# Designing a minibinder against Archangium thioredoxin

The surface this minibinder covers on Archangium thioredoxin centers on an exposed strand, flanked by helices that mix nonpolar and charged side chains. All structures and binding effects here are computed rather than measured, so they may be mistaken.

Target sequence: MATIEIGKDDFKDIVSKEGIVILHWWAVWCGPCHSFSPVFEQASEQYPDIRFGKIDIEKEPELADAFAVRSLPTVMALRDGLMLFERAGELSAAELEELIRQVRALDMNEVRQRVVELRSQQ

Starting binder, 79 residues: NRLEAFLEENPLYFVSQASDRDYEVAVEAEGDEVVFYIEDEDGERYRYVAPVDEDLDDNDLFLAIIKQANEYIDEIANQ

Computed backbone of the complex, before any changes:
Amino acid sequence: MATIEIGKDDFKDIVSKEGIVILHWWAVWCGPCHSFSPVFEQASEQYPDIRFGKIDIEKEPELADAFAVRSLPTVMALRDGLMLFERAGELSAAELEELIRQVRALDMNEVRQRVVELRSQQ
Amino acid sequence: NRLEAFLEENPLYFVSQASDRDYEVAVEAEGDEVVFYIEDEDGERYRYVAPVDEDLDDNDLFLAIIKQANEYIDEIANQ
């Protein structure tokens, strides 16, 4: 599956669906982002059940501001609309594969129960 | 109400970093306001309440809530 360019107007719909979404926050002036891009694109072909989205922070400053993206590249992993991992810096292929393994291994019933627990502190 | 339905369809939970520390965030609606539940990695818990602009469309509402949560995280991290 090819990677998706994500903007403000389609961000919510893309990340809110059931399943795993991996996000790459990047900019043209970011050298390490260009080294990471082939790793990210290759993973998108290896994991067709995962959505791989790219967000150009120069084109999407409102998204970058909302998510407090301060360094590039930044990788975020979401599952079933919940943002579960954030990794600053260039990931190797092995590191990206490990992130995917961790997201796939999560017990989402436990994650949803954690959400309820956080809210119960009223 | 619209905010309550929106947050049922779009449950916001995320782990976010500030100053090399992790923060967990969950939200819920109370009337026309959003309640933010934040826990830092030492287990300290924070509760904030903020109104939302009900004229925002769904995309802008989603981003406004995320932005507000990250602003509270920054306040906690800069204490």
């Amino acid at each position: 599956m090819a990677t998706i360019e994500i903007g403000k107007d389609d961000f919510k719909d893309i990340v809110s669906k059931e399943g795993i979404v991996i996000l790459h926050w990047w900019a043209v002036w970011c050298g390490p982002c260009h080294s990471f891009s082939p790793v990210f694109e290759q993973a998108s072909e290896q994991y067709p059940d995962i959505r791989f989205g790219k967000i150009d922070i120069e084109k999407e400053p409102e998204l970058a501001d909302a998510f407090a993206v301060r360094s590039l590249p930044t990788v975020m992993a979401l599952r079933d609309g919940l943002m579960l991992f954030e990794r600053a810096g260039e990931l190797s292929a092995a590191e990206l594969e490990e992130l995917i393994r961790q997201v796939r291994a999560l017990d989402m019933n436990e994650v949803r129960q954690r959400v309820v627990e956080l809210r119960s502190q009223q | 109400n619209r905010l309550e339905a929106f947050l049922e369809e779009n449950p916001l939970y995320f782990v976010s970093q500030a100053s090399d520390r992790d923060y967990e965030v969950a939200v819920e609606a109370e009337g026309d306001e959003v309640v933010f539940y934040i826990e830092d990695e030492d287990g300290e818990r924070y509760r904030y309440v903020a109104p939302v602009d009900e004229d925002l469309d769904d995309n802008d509402l989603f981003l406004a809530i995320i932005k507000q949560a990250n602003e509270y995280i920054d306040e906690i991290a800069n204490q």

Each trial makes swaps in the baseline, the best binder so far. The residues being swapped are always the binder's, and their contact partners are the target's.

## Trial 1

Problem: In the binder's second strand, Val25 has no steady contact and Val27's backbone hydrogen-bonds to target Arg119. Are V25A and V27A bad news for predicted binding?

Solution: No, the prediction is good news, and both enter the baseline. The alanines only graze target Leu118 and Arg119, while binder Val15 gains target Phe85. Smaller side chains may let the sheet settle differently.

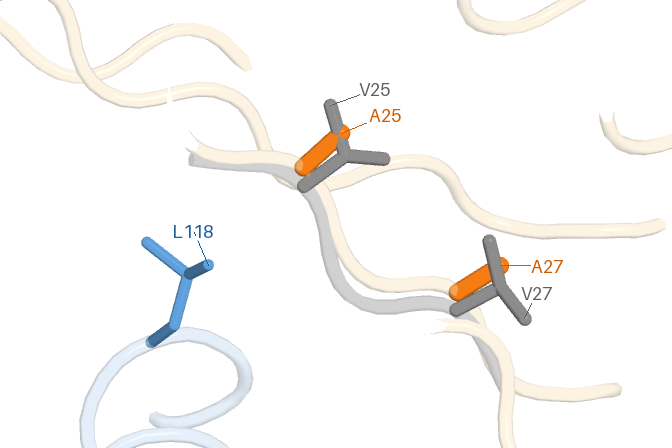
V25A and V27A near target Leu118, with old side chains gray, new ones orange and target residues blue. Each close-up shows one of several predicted models, with close polar atoms joined by dashes; only those that persist from model to model count as bonds in the text.

## Trial 2

Problem: Arg45, in the fourth strand, lies near target Arg114 and hydrogen-bonds to Glu117's backbone. Ile66, in the second helix, rests on target Phe67. Is R45M with I66R predicted to gain affinity?

Solution: No, predicted affinity is about unchanged, so the baseline stays. Met45 meets target Leu118 and Gln121, and Arg66 meets Ala66 and Phe67. Relief from like charges may offset the lost hydrogen bond.

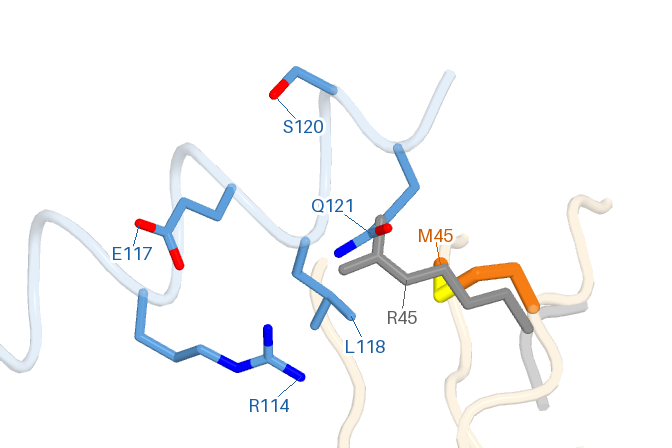
R45M with target Arg114, Glu117, Leu118 and Gln121.

## Trial 3

Problem: In the second helix, Asp58 touches target Lys12 and Asp60 forms a salt bridge with target Lys8. True or false: D58Q with D60E would cost predicted binding.

Solution: False; modelled binding is retained, and the baseline stands. Gln58 still touches Lys12, but Glu60 loses the bridge, which apparently contributes little.

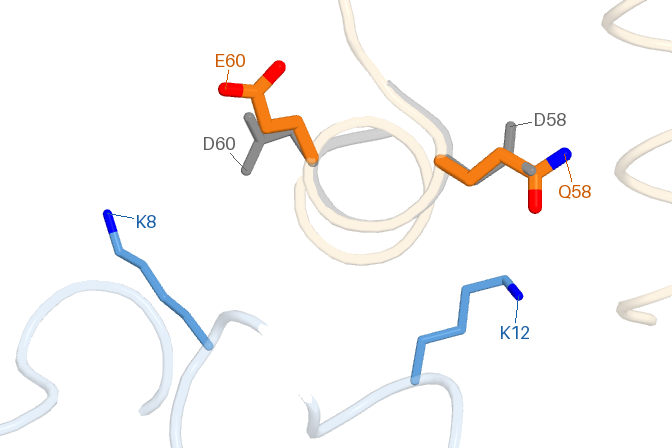
D58Q and D60E with target Lys8 and Lys12.

## Trial 4

Problem: Ser16, in the first strand, brushes target Glu86, while loop residues Ser19 and Asp20 make no steady contact. Is the S16A, S19F, D20G variant predicted to bind more tightly?

Solution: No, predicted binding is essentially unchanged, and none is kept. Ala16 still brushes Glu86, and the loop stays clear of the target.

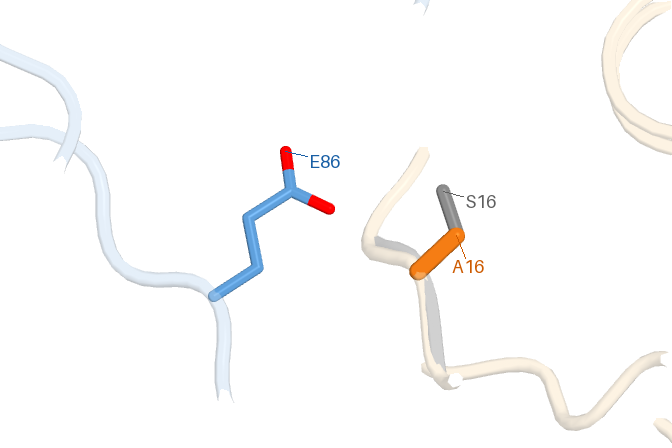
S16A beside target Glu86.

## Trial 5

Problem: Tyr13, in the first strand, nestles against target Leu82, Leu84, Val115 and Leu118, with a backbone hydrogen bond to Met83. Helical Leu63 touches target Leu63 and Ala66. Do Y13M and L63I undermine the baseline's predicted binding?

Solution: Yes, the prediction worsens, and both are dropped. Met13 keeps the backbone bond but loses Leu82 and Leu84, while Ile63 trades target Ala66 for Lys8. A flexible methionine may fill this nonpolar patch less well than a ring, though either swap could contribute.

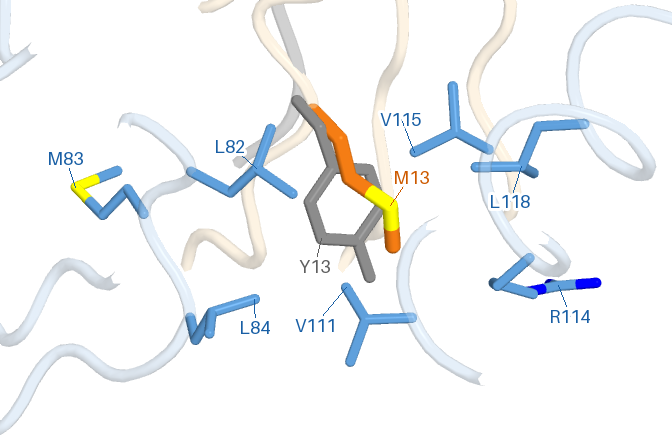
Y13M among target Leu82, Met83, Leu84, Val115 and Leu118.

## Trial 6

Problem: Phe14, in the first strand, lies on target Met83, and Ser16 skims target Glu86. Tyr37, in the third strand, contacts target Leu118, Arg119 and Gln121. True or false: F14I, S16A and Y37F would together outperform the baseline.

Solution: True, they are predicted to outperform it, and all are carried forward. Ile14 and Ala16 keep their partners, while Phe37 loses only Gln121. Binder Tyr13 gains target Val111, and binder Glu39 gains Leu118. Isoleucine's preference for strands may help, but no swap can be credited alone.

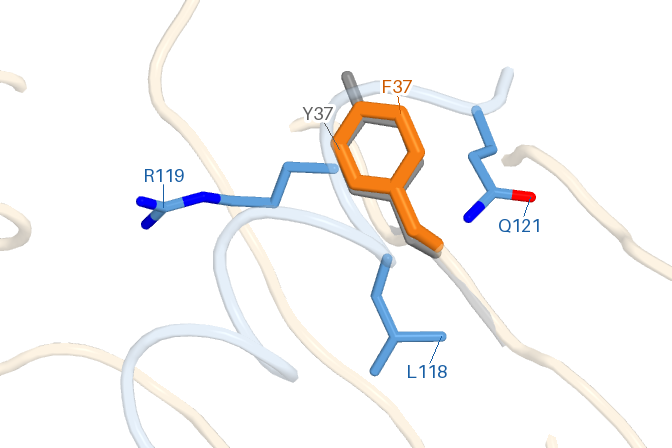
Y37F with target Leu118, Arg119 and Gln121.

## Trial 7

Problem: Val15, in the first strand, pairs its backbone with target Met83 and touches Leu84. Arg45 sits near target Arg114 and hydrogen-bonds to Gln121. Are V15N and R45L bad news for predicted binding?

Solution: No, the prediction is neither good nor bad, so the baseline holds. Asn15 keeps the pairing and adds a hydrogen bond to Leu84's backbone. Leu45 merely touches Gln121. Backbone pairing may matter more here than side-chain identity.

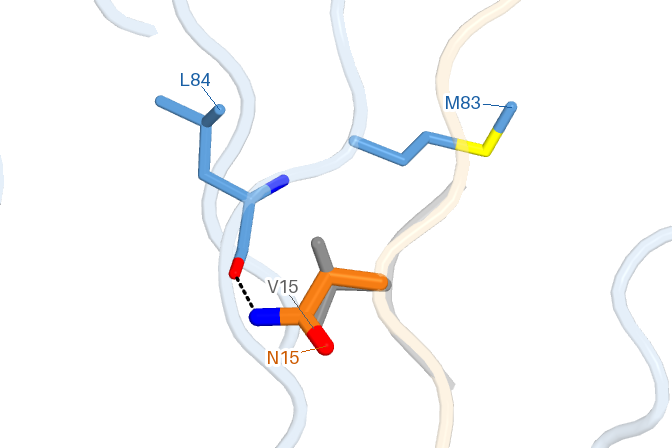
V15N with target Met83 and Leu84.

## Trial 8

Problem: Ile14 touches target Met83, Ala27 grazes target Arg119, and Phe62, in the second helix, lies against target Phe11 and Lys12. Are I14F, A27V and F62Y predicted to gain affinity?

Solution: No, computed affinity hardly moves, and none is kept. Phe14 and Val27 keep the same partners, and Tyr62 also reaches target Val15. Either ring seems to suit position 62, and restoring the original residues at 14 and 27 shows no clear cost in this combination.

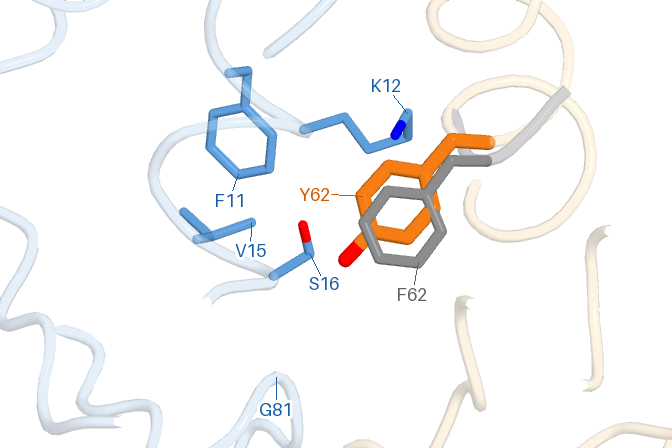
F62Y with target Phe11, Lys12 and Val15.

## Trial 9

Problem: Phe37 rests on target Leu118 and Arg119, while Tyr72, in the second helix, has no steady contact. True or false: F37Y with Y72H would cost predicted binding.

Solution: False; predicted binding holds, as does the baseline. Tyr37 keeps both partners and His72 gains none. The hydroxyl at 37 appears unimportant.

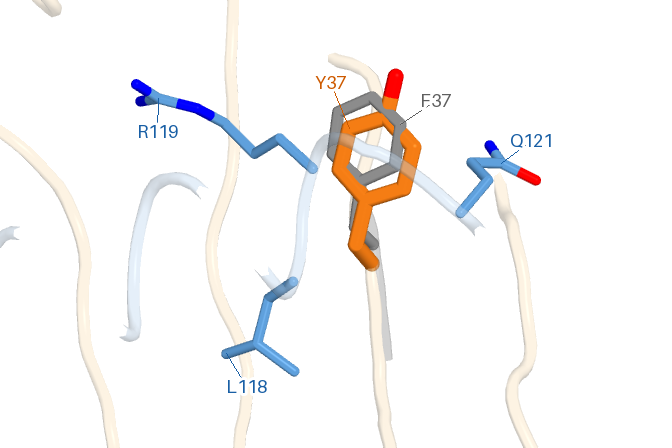
F37Y with target Leu118, Arg119 and Gln121.

## Trial 10

Problem: Phe37 covers target Leu118 and Arg119. In the second helix, Leu63 meets target Lys8, Phe11 and Leu63, while Lys67 forms a salt bridge with target Asp65 and touches Ala66. Is the F37L, L63V, K67D variant predicted to bind more tightly?

Solution: No; predicted binding is far weaker, and the swaps are discarded. The binder shifts, all three positions lose steady contact, and binder Val15 unpairs from target Met83. Smaller nonpolar side chains probably leave gaps, and Asp67 may repel Asp65, but the effects cannot be separated.

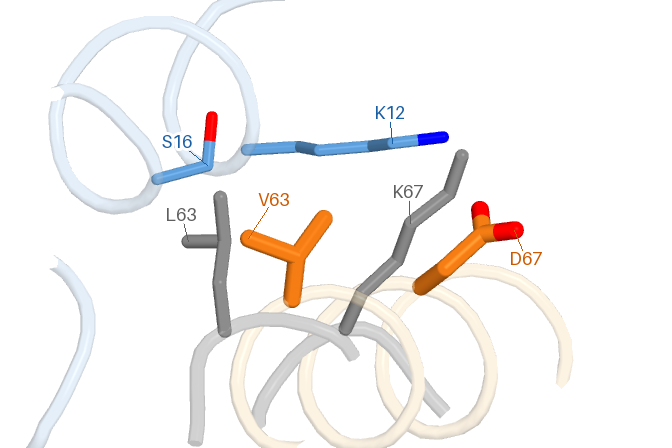
L63V and K67D with target Lys12 and Ser16, the baseline overlaid on the variant's pose.

## Trial 11

Problem: Glu39, in the third strand, forms a salt bridge with target Arg114 and touches Leu118. Asp60 bridges to target Lys8. Do E39M and D60E undermine predicted binding?

Solution: No, the variant keeps pace in the prediction, without replacing the baseline. Met39 only skims its partners, and Glu60 has no steady contact. Both bridges seem dispensable, perhaps because water competes for exposed charges.

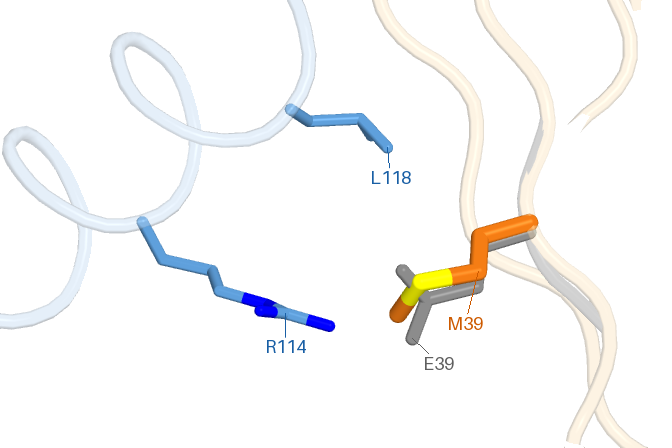
E39M with target Arg114 and Leu118.

## Trial 12

Problem: In the first strand, Ile14 touches target Met83 and Ala18 grazes target Arg70. Glu39 bridges to target Arg114 and touches Leu118. True or false: I14Q, A18I and E39D would together outperform the baseline.

Solution: False, they are predicted to underperform badly and are dropped. Gln14 keeps Met83 and Asp39 keeps only Leu118. Ile18 meets a different patch, target Leu99, Gln102, Val103 and Leu106, while binder Tyr13 loses target Leu84 and Val111. Isoleucine may favor a poorer placement, and polar glutamine may suit Met83 less well.

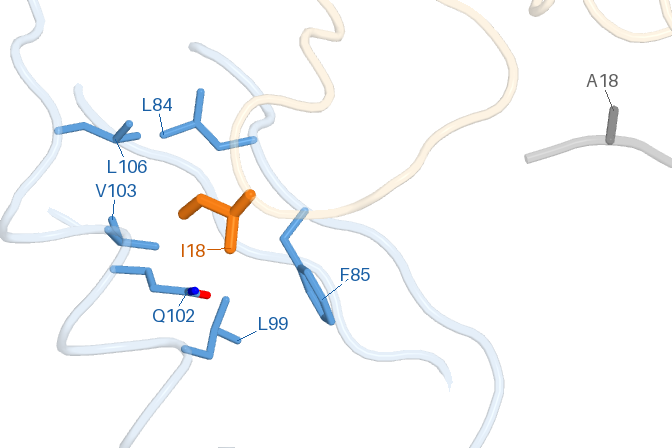
A18I with target Leu99, Gln102, Val103 and Leu106, the baseline overlaid on the variant's pose.

## Trial 13

Problem: Ala18 lightly contacts target Arg70, and Asp22, in the second strand, has no steady partner. Are A18R and D22T bad news for predicted binding?

Solution: No, the prediction is good news, and both join the baseline. Arg18 forms a salt bridge with target Glu86, plausibly securing the end of the strand. Thr22 makes no steady contact, though it could help indirectly.

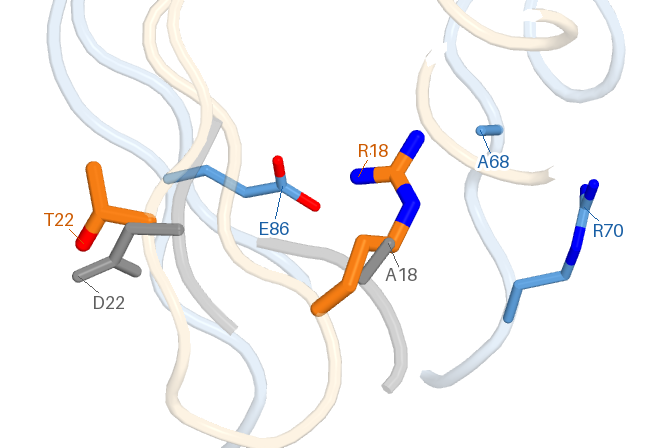
A18R and D22T with target Ala68, Arg70 and Glu86.

## Trial 14

Problem: On neighboring strands, Glu24 and Glu39 both bridge to target Arg114, and Arg45 touches target Gln121. Are E24D, E39D and R45E predicted to gain affinity?

Solution: No, modelled affinity is much the same, and the baseline stays. Both aspartates keep their bridges, and Glu45 touches Gln121. Shorter acids seem sufficient, making E39D a less likely culprit in trial 12.

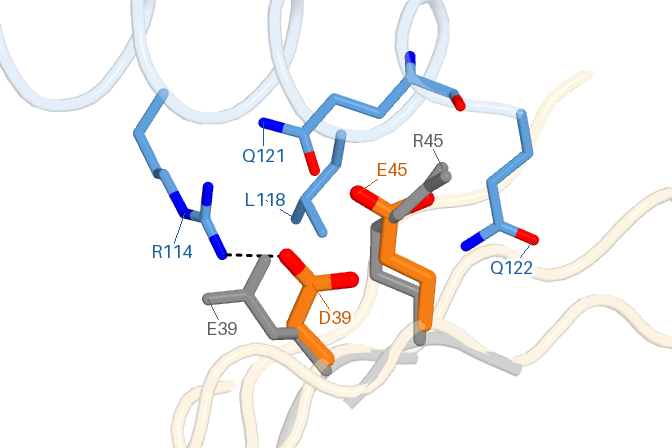
E39D and R45E with target Arg114, Leu118 and Gln121.

## Trial 15

Problem: Asn59, in the second helix, hydrogen-bonds to the backbone of target Asp9 and Lys12. Leu63 contacts target Lys8, Phe11, Leu63 and Ala66. True or false: N59D with L63I would cost predicted binding.

Solution: False; computed binding is retained, though neither is adopted. Asp59 loses those bonds and sits near target Asp9 and Asp13, while Ile63 loses Phe11 and Ala66. The contacts do not explain why this costs so little.

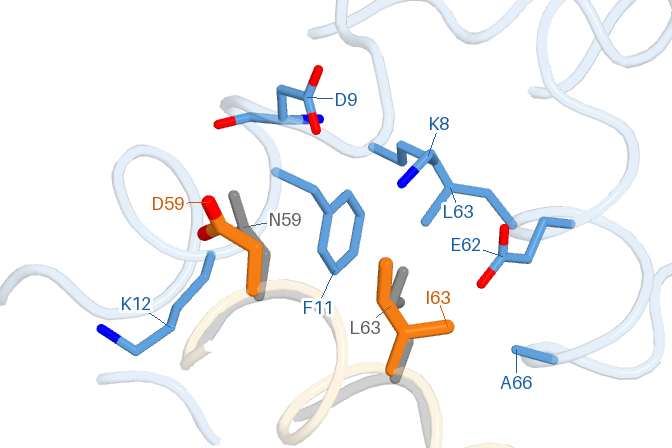
N59D and L63I with target Lys8, Asp9, Phe11, Leu63 and Ala66.

## Trial 16

Problem: Glu24 bridges to target Arg114, Phe37 lies on target Leu118 and Arg119, and Arg45 touches target Gln121. Is the E24Y, F37Y, R45K variant predicted to bind more tightly?

Solution: No, predicted binding is essentially level, so the baseline remains. Tyr24 only brushes Arg114 and Leu118, Tyr37 keeps its partners, and Lys45 hydrogen-bonds to Gln121. Binder Arg18 also loses its bridge, so even that contact may be replaceable.

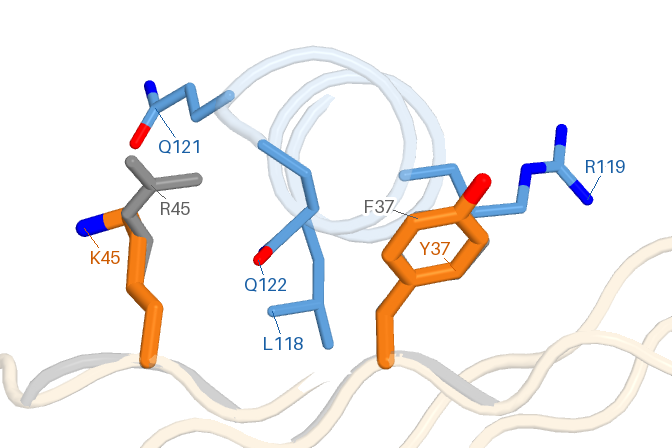
F37Y and R45K with target Leu118, Arg119 and Gln121.

## Trial 17

Problem: Gln17, in the first strand, skims target Glu86. Leu63 sits among target Lys8, Phe11, Leu63 and Ala66. Do Q17R and L63I undermine predicted binding?

Solution: No, the prediction keeps pace, and the baseline is unchanged. Arg17 hydrogen-bonds to Glu86 through its backbone, and Ile63 keeps only target Leu63. Isoleucine is tolerated again, pointing toward Y13M as the problem in trial 5.

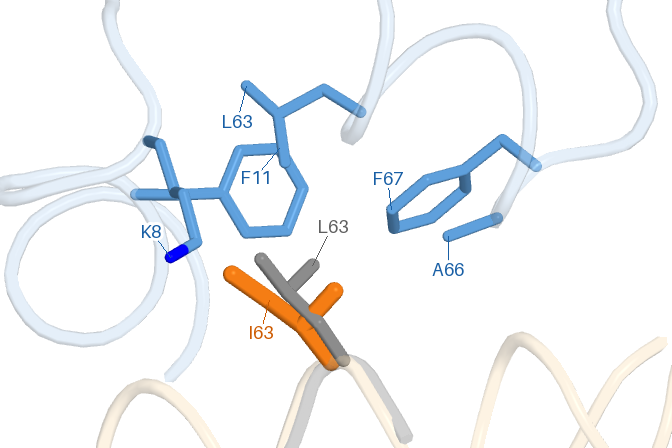
L63I with target Lys8, Phe11, Leu63, Ala66 and Phe67.

## Trial 18

Problem: Tyr13 pairs with target Met83 and lies against Leu82, Leu84, Val111 and Val115. Phe37 covers target Leu118 and Arg119. True or false: Y13F with F37Y would outperform the baseline.

Solution: False, the two are predicted to roughly tie, and the baseline stays. Both rings keep their partners, and Phe13 adds target Arg114. The ring, rather than its hydroxyl, seems to matter.

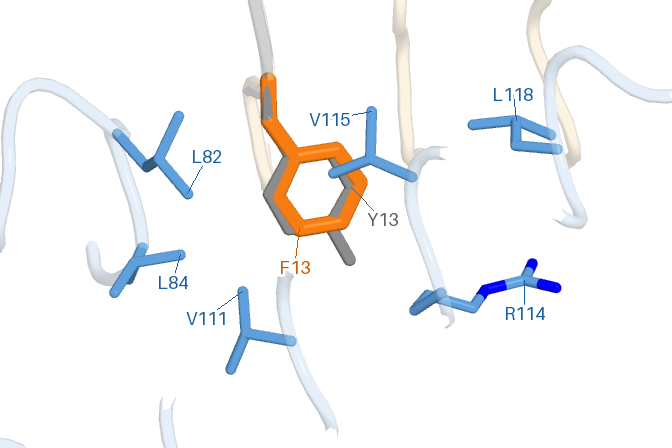
Y13F among target Leu82, Leu84, Val111, Arg114 and Val115.

## Trial 19

Problem: Glu28, in the second strand, grazes target Arg119, and Asp60 bridges to target Lys8. Are E28M and D60T bad news for predicted binding?

Solution: No, the prediction is neither good nor bad, and neither is kept. Met28 settles against Arg119, while Thr60 loses the bridge. Both positions appear peripheral.

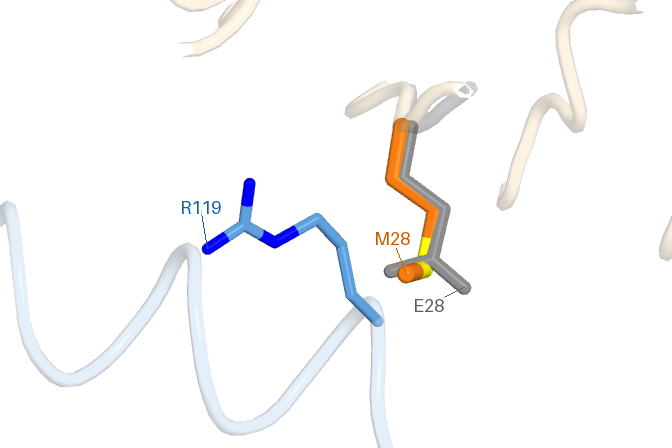
E28M beside target Arg119.

## What this target wants

The best design comes from trial 13 and carries F14I, S16A, A18R, D22T, V25A, V27A and Y37F. It is predicted to bind far better than the start, with a confidently modelled interface.

Final binder: NRLEAFLEENPLYIVAQRSDRTYEAAAEAEGDEVVFFIEDEDGERYRYVAPVDEDLDDNDLFLAIIKQANEYIDEIANQ

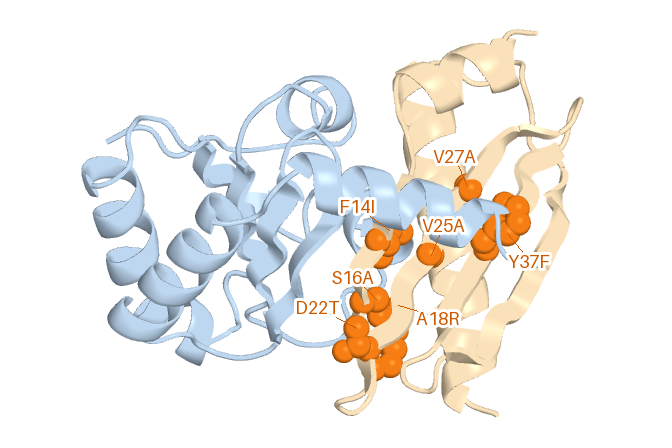
The final complex, with the target pale blue, the binder pale orange and side chains that differ from the start as orange spheres.

The predictions favor a binder strand whose positions 13 and 15 pair with target Met83. They favor a ring at 13 against target Leu82, Leu84, Val111 and Val115, isoleucine or phenylalanine at 14, and arginine at 18 near target Glu86. Another ring suits position 37, over target Leu118 and Arg119, and alanines at 25 and 27 help as a pair.

Along the binder's second helix, the better designs have a ring at 62 against target Phe11 and Lys12, leucine or isoleucine at 63, and lysine at 67 facing target Asp65. Binder positions 24, 28, 39, 45 and 60 tolerate varied chemistry.

The predictions argue against methionine at 13, glutamine at 14 combined with isoleucine at 18, and shrinking 37 and 63 while reversing the charge at 67. Each warning comes from swaps made together, so individual blame remains uncertain.